Client: The target is glycine cleavage system H protein from Pentapetalae: MALRLFASRAASRLGISLLPRSYATVVGDLKYTDSHEWVKVEGNSATIGITDHAQEHLGDVVYVELPEEGAAVSQGTAFGAVESVKASSDVNSPISGTVTEVNNEVGDSPGLVNSSPYEKGWIIKVDLSSSDELNSLMDADKYSKFCEEEDAKH

The starting nanobody, numbered sequentially, is: QVQLVESGGGLVQPGGSLRLSCAASGFTLSTASSYWVRQAPGKGPEWLSHMDRKTGNKKYTDSVKGRFTISRDNAKNTLYLQMNSLKPDDTAVYYCVAYVFSSGLRRYWGQGTQVTVSS

Backbone model:
Amino acid sequence: MALRLFASRAASRLGISLLPRSYATVVGDLKYTDSHEWVKVEGNSATIGITDHAQEHLGDVVYVELPEEGAAVSQGTAFGAVESVKASSDVNSPISGTVTEVNNEVGDSPGLVNSSPYEKGWIIKVDLSSSDELNSLMDADKYSKFCEEEDAKH
Amino acid sequence: QVQLVESGGGLVQPGGSLRLSCAASGFTLSTASSYWVRQAPGKGPEWLSHMDRKTGNKKYTDSVKGRFTISRDNAKNTLYLQMNSLKPDDTAVYYCVAYVFSSGLRRYWGQGTQVTVSS
């Protein structure tokens, strides 16, 4: 049984409000999952990371669990994890294939996931085994609506 | 079935030492990335130390570096945290966490063991 960690939330009596981030960046030429991963496909190569929405909700990332090059990944199956000071999240693969590159810079500097989620904060590159799986992923417009709906349920 | 069971916590005076143990079952600990995490009352989790599954390399957060040592006994399938020079601020519940690869990557937490540092 995973332990639920509760952030103590005390409303300030001095009128200090929490500044919600009401808009996370969504990049238009990527595909997205409902577990907040992005994928960029260039030919048969796919680059995978977590979204700006995901890193914002996680907070400061302190560790990234990376797979091995040559590992197999399957659509919807966790291949790694992102650990923050307040939460941890599995990183699920948007597609199936074989890991060709692992971003060791993120292993050394996990904060790149926060500061550069779509550029320097990529996690793995994958040689695709099935292009059909891309059809089940969200484009930027659908992902933006998904995030709005997800945030509104709270 | 995967289990992690922490032990070795207790009450200790400032400057004292404790060794925490985490007995793992249901998987081989040397094939997993392993962590010690603590949570003090009213605070969020603090990820203290990590032993990497690929290299066995050890990492520590700044607050415990030089005082705490993560180690593993493969024959006993047990992870350890040696805690020296304990301070009242080290008072917390200490958890063992492992990432296990099976049909995917899974994260498992132990039940935790209480450490209280008080004079």
């Amino acid at each position: 049984m995973a332990l639920r960690l509760f952030a103590s939330r005390a409303a300030s009596r001095l009128g200090i409000s929490l500044l919600p981030r009401s808009y996370a960046t969504v990049v238009g030429d990527l595909k997205y999952t409902d577990s907040h991963e992005w994928v960029k496909v260039e030919g048969n190569s796919a680059t995978i990371g977590i979204t700006d929405h995901a890193q914002e909700h996680l907070g400061d990332v302190v560790y990234v669990e990376l797979p091995e090059e040559g590992a197999a990944v399957s659509q919807g199956t966790a291949f790694g994890a992102v650990e923050s000071v307040k939460a941890s999240s599995d990183v699920n693969s948007p597609i199936s294939g074989t890991v060709t590159e692992v971003n060791n810079e993120v292993g050394d500097s996990p904060g790149l996931v926060n500061s550069s989620p779509y550029e320097k904060g990529w996690i793995i590159k994958v040689d695709l085994s099935s292009s059909d799986e891309l059809n089940s992923l969200m484009d930027a417009d659908k992902y933006s609506k998904f995030c709005e709906e997800e945030d509104a349920k709270h | 079935q995967v289990q992690l069971v922490e032990s070795g916590g207790g009450l200790v005076q400032p400057g004292g030492s404790l060794r925490l143990s985490c007995a793992a079952s249901g998987f081989t600990l040397s094939t997993a990335s392993s962590y010690w995490v603590r949570q003090a009352p009213g605070k969020g989790p603090e990820w203290l130390s990590h032993m990497d599954r690929k290299t066995g390399n050890k990492k520590y957060t700044d607050s415990v570096k030089g005082r705490f040592t993560i180690s593993r006994d493969n024959a006993k399938n047990t992870l350890y945290l040696q805690m020296n020079s304990l301070k009242p601020d080290d008072t917390a519940v200490y958890y063992c966490v492992a990432y296990v690869f099976s049909s995917g990557l899974r994260r498992y937490w132990g039940q935790g063991t209480q450490v209280t540092v008080s004079s």

Consultant: Every structure and outcome here is a model's prediction, untested by experiment.

Client: Is F101P/L105I/R107K, in the binder's CDR3, expected to increase affinity?

Consultant: No; a decrease is expected. Neither the starting design nor this mutant docks convincingly, so contacts cannot explain it.

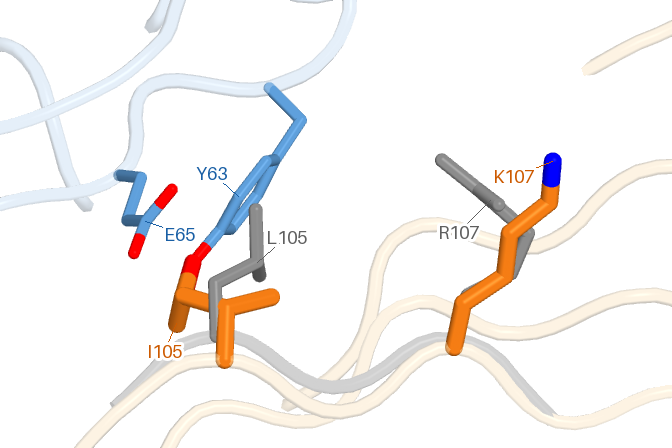
L105I/R107K near target Tyr63 and Glu65, with old side chains gray, new ones orange and target residues blue. Dashes in these pictures mark polar contacts in a single prediction; a bond that most other predictions lack is treated as absent in the text.

Client: Does D52L/R107H, in CDR2 and CDR3, improve binding, or is it a liability?

Consultant: It's a predicted liability. Two charged side chains are replaced, and the binder's placement remains uncertain.

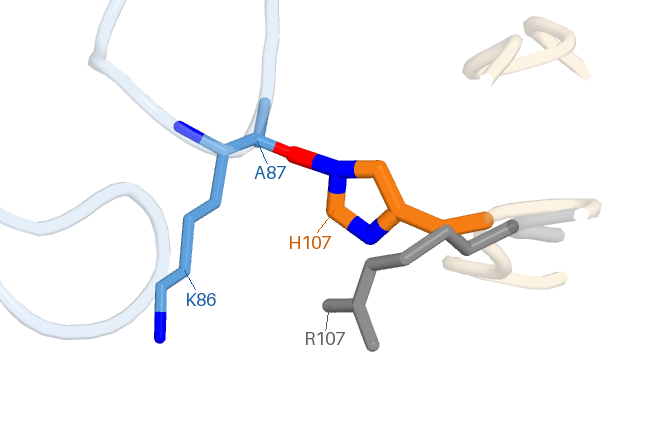
R107H with target Lys86 and Ala87.

Client: Say we engineer S33D/L105I into CDR1 and CDR3. Gain, loss, or no real change?

Consultant: A predicted loss. With the added acid and the branching shifted at 105, there is still no reliable interface to interpret.

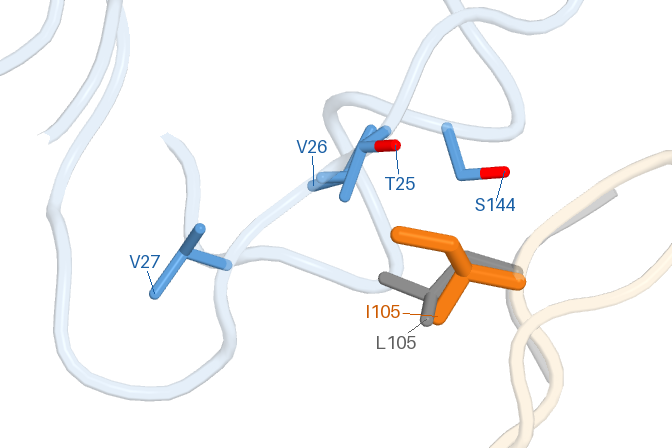
L105I with target Thr25, Val26 and Val27.

Client: Should H50S/D52Y/L105I, in CDR2 and CDR3, raise affinity?

Consultant: No; it is expected to fall, again without a trustworthy pose. Every mutant carrying L105I has fared worse, but that substitution never comes alone.

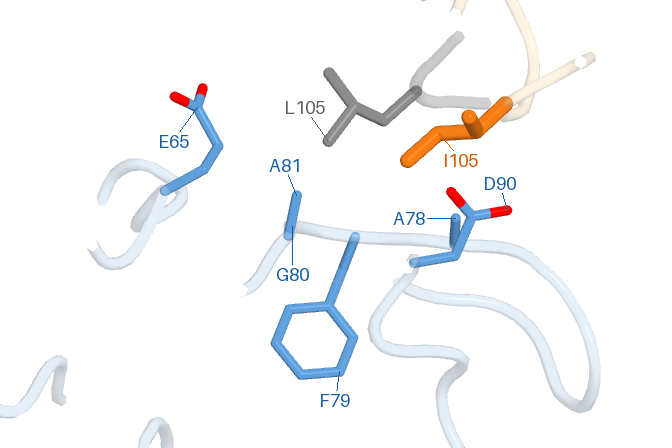
L105I with target Glu65, Ala78 and Phe79.

Client: Does R53H/R107S, in the same loops, help or hurt?

Consultant: It hurts, in the model. Two arginines go, but the docking is too uncertain to show why that matters. The starting design remains the reference.

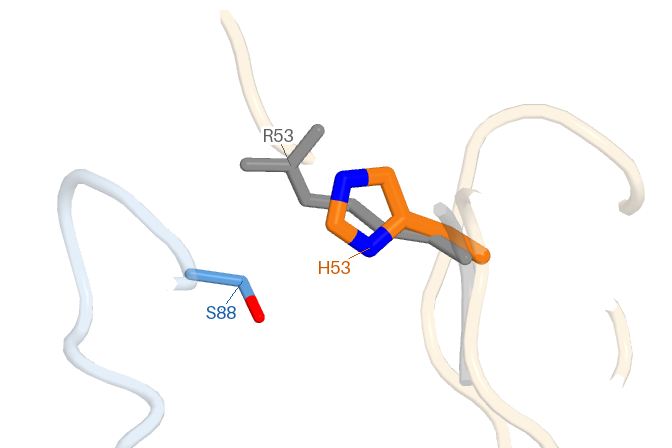
R53H with target Ser88.

Client: Suppose we make Y35N/R107K, in CDR1 and CDR3. Gain, loss, or neither?

Consultant: A large predicted gain, and this becomes the reference. A well-defined complex appears where there was none. Binder Asn35 hydrogen-bonds to and rests against target Tyr63, while binder Lys107 forms a salt bridge with target Glu83 and a hydrogen bond with Ser88. A positive charge suits that acid, though the original arginine was positive too, and neither substitution can take sole credit.

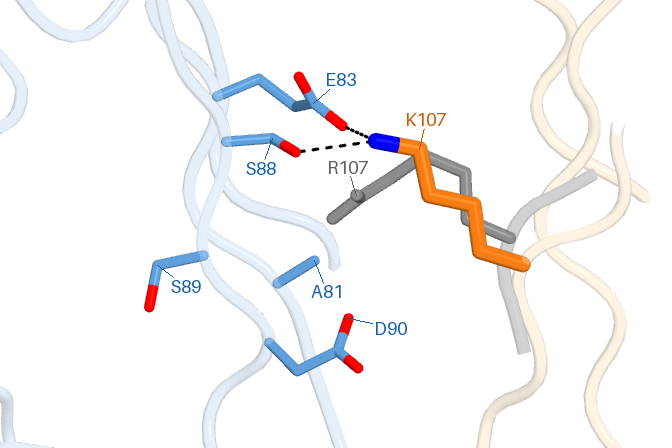
R107K with target Glu83, Ser88 and Asp90.

Client: Is R53P/Y99E, in CDR2 and CDR3, expected to strengthen binding?

Consultant: No; a large decrease is expected, and the pose becomes unreliable. Binder Arg53 pairs with target Glu65 and Glu68 and hydrogen-bonds to the Leu66 backbone, none of which proline's side chain can do. Binder Tyr99 lies against target Tyr63, Glu65, Ala81 and Glu83, hydrogen-bonding to the last. A glutamate among those acids is probably repelled.

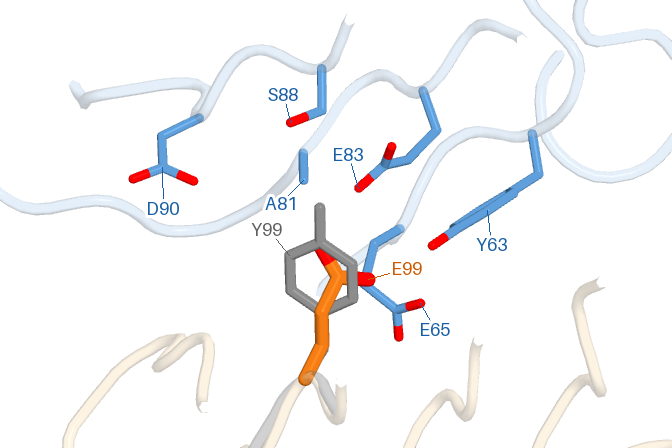
Y99E with target Tyr63, Glu65 and Glu83.

Client: Is R53V/F101W/G104Y, also in CDR2 and CDR3, an improvement or a liability?

Consultant: A serious predicted liability, with no dependable docking. Valine cannot keep Arg53's salt bridges. In the reference, binder Phe101 leans on target Glu65 and Pro67, and binder Gly104 grazes target Thr77 and Ala78, so larger side chains may also crowd this surface.

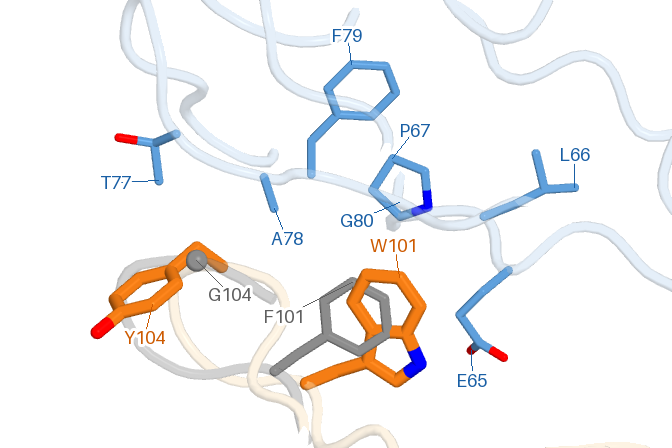
F101W/G104Y with target Glu65, Pro67, Thr77 and Ala78.

Client: Say we introduce K59V/G104T into those loops. Gain, loss, or no real change?

Consultant: A large predicted loss, leaving the pose in doubt. Valine gives up binder Lys59's hydrogen bond to the target's Val62 backbone. Both replacements of binder Gly104 accompany steep losses, so the loop may need glycine's smallness or flexibility, though neither is tried alone.

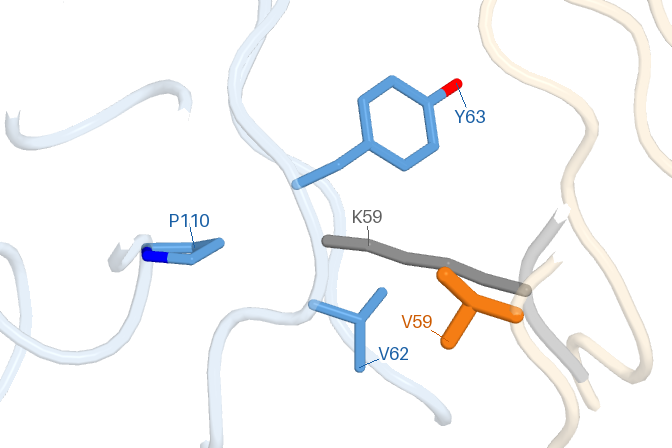
K59V with target Val62, Tyr63 and Pro110.

Client: Is N35F/K54R/Y99H, spanning all three CDRs, expected to increase affinity?

Consultant: Yes, a large increase is expected, making this the reference. Binder Phe35 gives up asparagine's hydrogen bond but packs against target Tyr63 and Glu83. Binder Arg54 trades lysine's salt bridge with target Glu68 for a hydrogen bond to Asn104. Binder His99 touches fewer residues than tyrosine but hydrogen-bonds to both target Glu65 and Glu83, so a compact donor plausibly fits between them.

Elsewhere, binder Ser33 and Asp52 gain contact with target Tyr63, while binder Lys59 loses its hydrogen bond and Leu105 leaves target Phe79. The credit belongs to the combination.

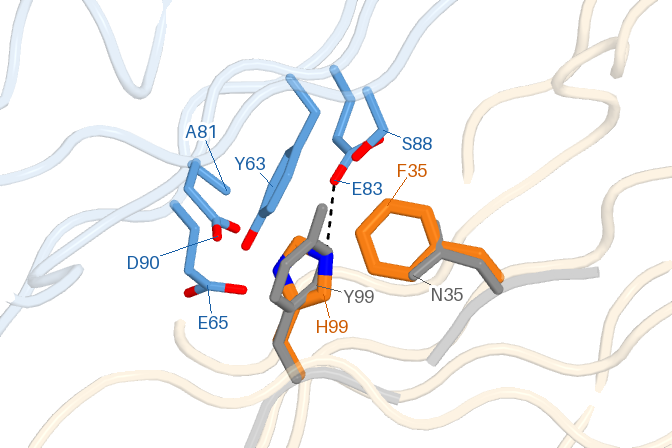
Y99H/N35F with target Tyr63, Glu65 and Glu83.

Client: Does A32S/K59T/K107R, one in each CDR, improve binding or impair it?

Consultant: It's predicted to impair it, and the contacts don't say why. Binder position 32 has no stable contact either way, and Thr59 loses only lysine's faint touches on target Val62, Asp108 and Pro110. Binder Arg107 keeps lysine's salt bridges to target Glu83 and Asp90 and its hydrogen bond to Ser88.

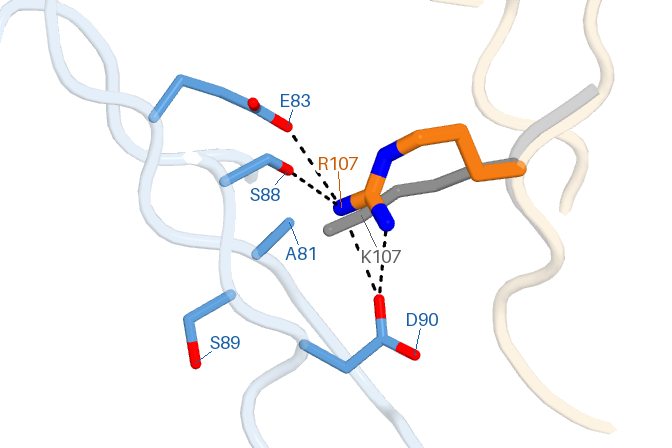
K107R with target Glu83, Ser88 and Asp90.

Client: And if we put H50G/K59T into CDR2: gain, loss, or neither?

Consultant: A predicted gain, and the new reference. Glycine removes binder His50's contact with target Tyr63, but binder framework Trp47 now packs against that ring and Asp52 hydrogen-bonds to it. The vacated space may let Tyr63 settle differently. Binder Thr59 merely brushes target Val62 and Tyr63.

There are costs: binder Asp52 comes near the like-charged target Glu65, and packing is lost between binder Ser33 and target Tyr63, and between binder Phe35 and His99 and target Glu83. K59T also appeared in the previous loss, which suggests H50G matters without isolating it.

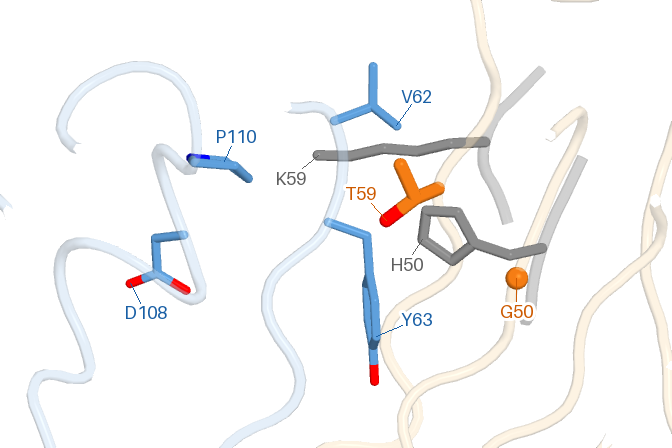
K59T/H50G with target Val62 and Tyr63.

Client: Should R54S/F101Y/L105P, in CDR2 and CDR3, increase affinity?

Consultant: No; a sharp decrease is expected, with no credible pose. Binder Leu105 nestles against target Glu65, Ala78 and Gly80 and shares a backbone hydrogen bond with Ala78, which proline, lacking an amide hydrogen, could disrupt. Serine is probably too short to replace binder Arg54 against target Leu66, Glu68 and Asn104. Tyrosine adds a hydroxyl where binder Phe101 meets target Glu65, with unknown effect.

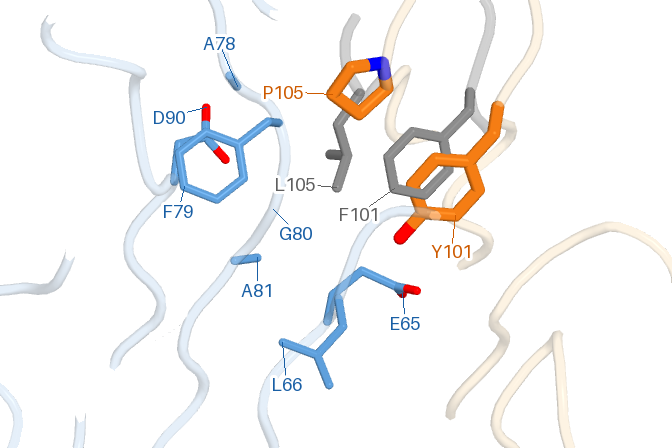
L105P/F101Y with target Glu65, Ala78 and Gly80.

Client: Is S33H/F35L, in CDR1, a benefit or a liability?

Consultant: A major predicted liability; the binder's position becomes uncertain. Its Ser33 hydrogen-bonds to target Tyr63 and Glu65, where histidine may be too bulky. Leucine also removes the flat ring that binder Phe35 sets against target Tyr63.

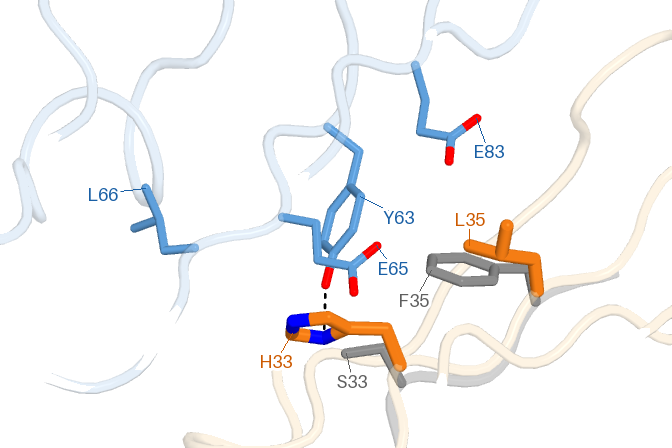
S33H/F35L with target Tyr63 and Glu65.

Client: Say we engineer F35W/N57G into CDR1 and CDR2. Gain, loss, or no real change?

Consultant: A large predicted loss. Binder Trp35 keeps the contact with target Tyr63 and adds Glu83, while Gly57 loses only a glancing touch on target Asp108. However, binder His99 loses its hydrogen bond to target Glu83, and binder Leu105 loses its Glu65 packing and Ala78 backbone bond. The larger ring may displace CDR3, although glycine could also loosen CDR2.

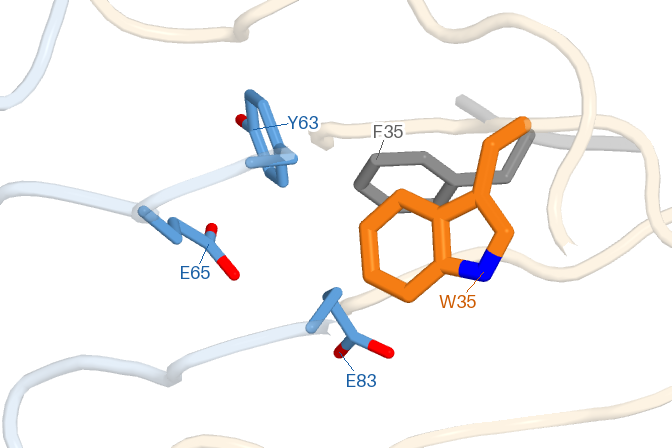
F35W with target Tyr63, Glu65 and Glu83.

Client: Is D52H/H99Y, in CDR2 and CDR3, expected to tighten binding?

Consultant: No; a large decrease is expected. Binder His52 removes the like-charge clash with target Glu65 and still touches Tyr63, but loses the hydrogen bond to it. Binder Tyr99 covers more surface, yet bonds only to target Glu83, where histidine also bonded to Glu65. Binder Ser33 regains packing on target Tyr63, but Phe35 shifts from that ring to Glu83, and Lys107 loses its salt bridge to target Asp90. Extra packing apparently cannot repay the lost polar bonds.

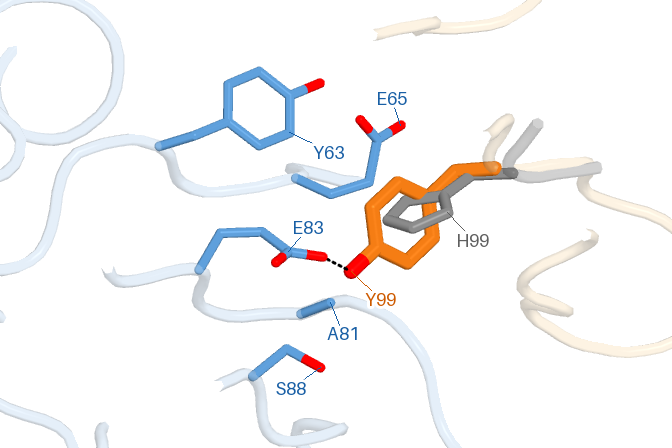
H99Y with target Tyr63, Glu65 and Glu83.

Client: Which design is best overall?

Consultant: The one carrying Y35F/H50G/K54R/K59T/Y99H/R107K, predicted to bind far better than the start, with a well-defined interface: QVQLVESGGGLVQPGGSLRLSCAASGFTLSTASSFWVRQAPGKGPEWLSGMDRRTGNKTYTDSVKGRFTISRDNAKNTLYLQMNSLKPDDTAVYYCVAHVFSSGLRKYWGQGTQVTVSS

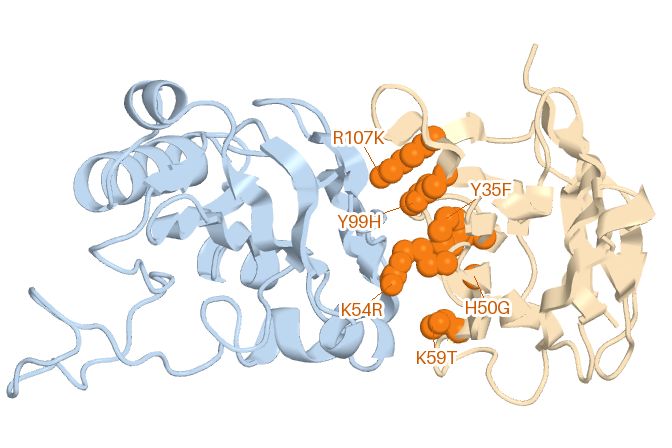
The final complex, with the target pale blue, the binder pale orange and changed side chains as orange spheres.

Client: What does this target want from a binder?

Consultant: The predictions favor surrounding its exposed Tyr63 and supplying its acids with positive charges and hydrogen-bond donors. Around that tyrosine, the binder uses Phe35 and Trp47 for packing, Ser33 and Asp52 for hydrogen bonds, and a space-saving Gly50. Its Trp47 and Thr61 also cover target Val85.

For the acids, the favored binder has Arg53 facing target Glu65 and Glu68, His99 bridging Glu65 and Glu83, and Lys107 pairing with Glu83 and Asp90. Its long Arg54 reaches target Asn104, Phe101 rests on target Glu65, and Leu105 makes the backbone bond to target Ala78.

The predictions argue against removing the binder's charge at 53, placing an acid at 99 or proline at 105, enlarging 33 or 104, and swapping Phe35 for leucine or tryptophan. Each was tried alongside other substitutions, so these preferences remain inferences.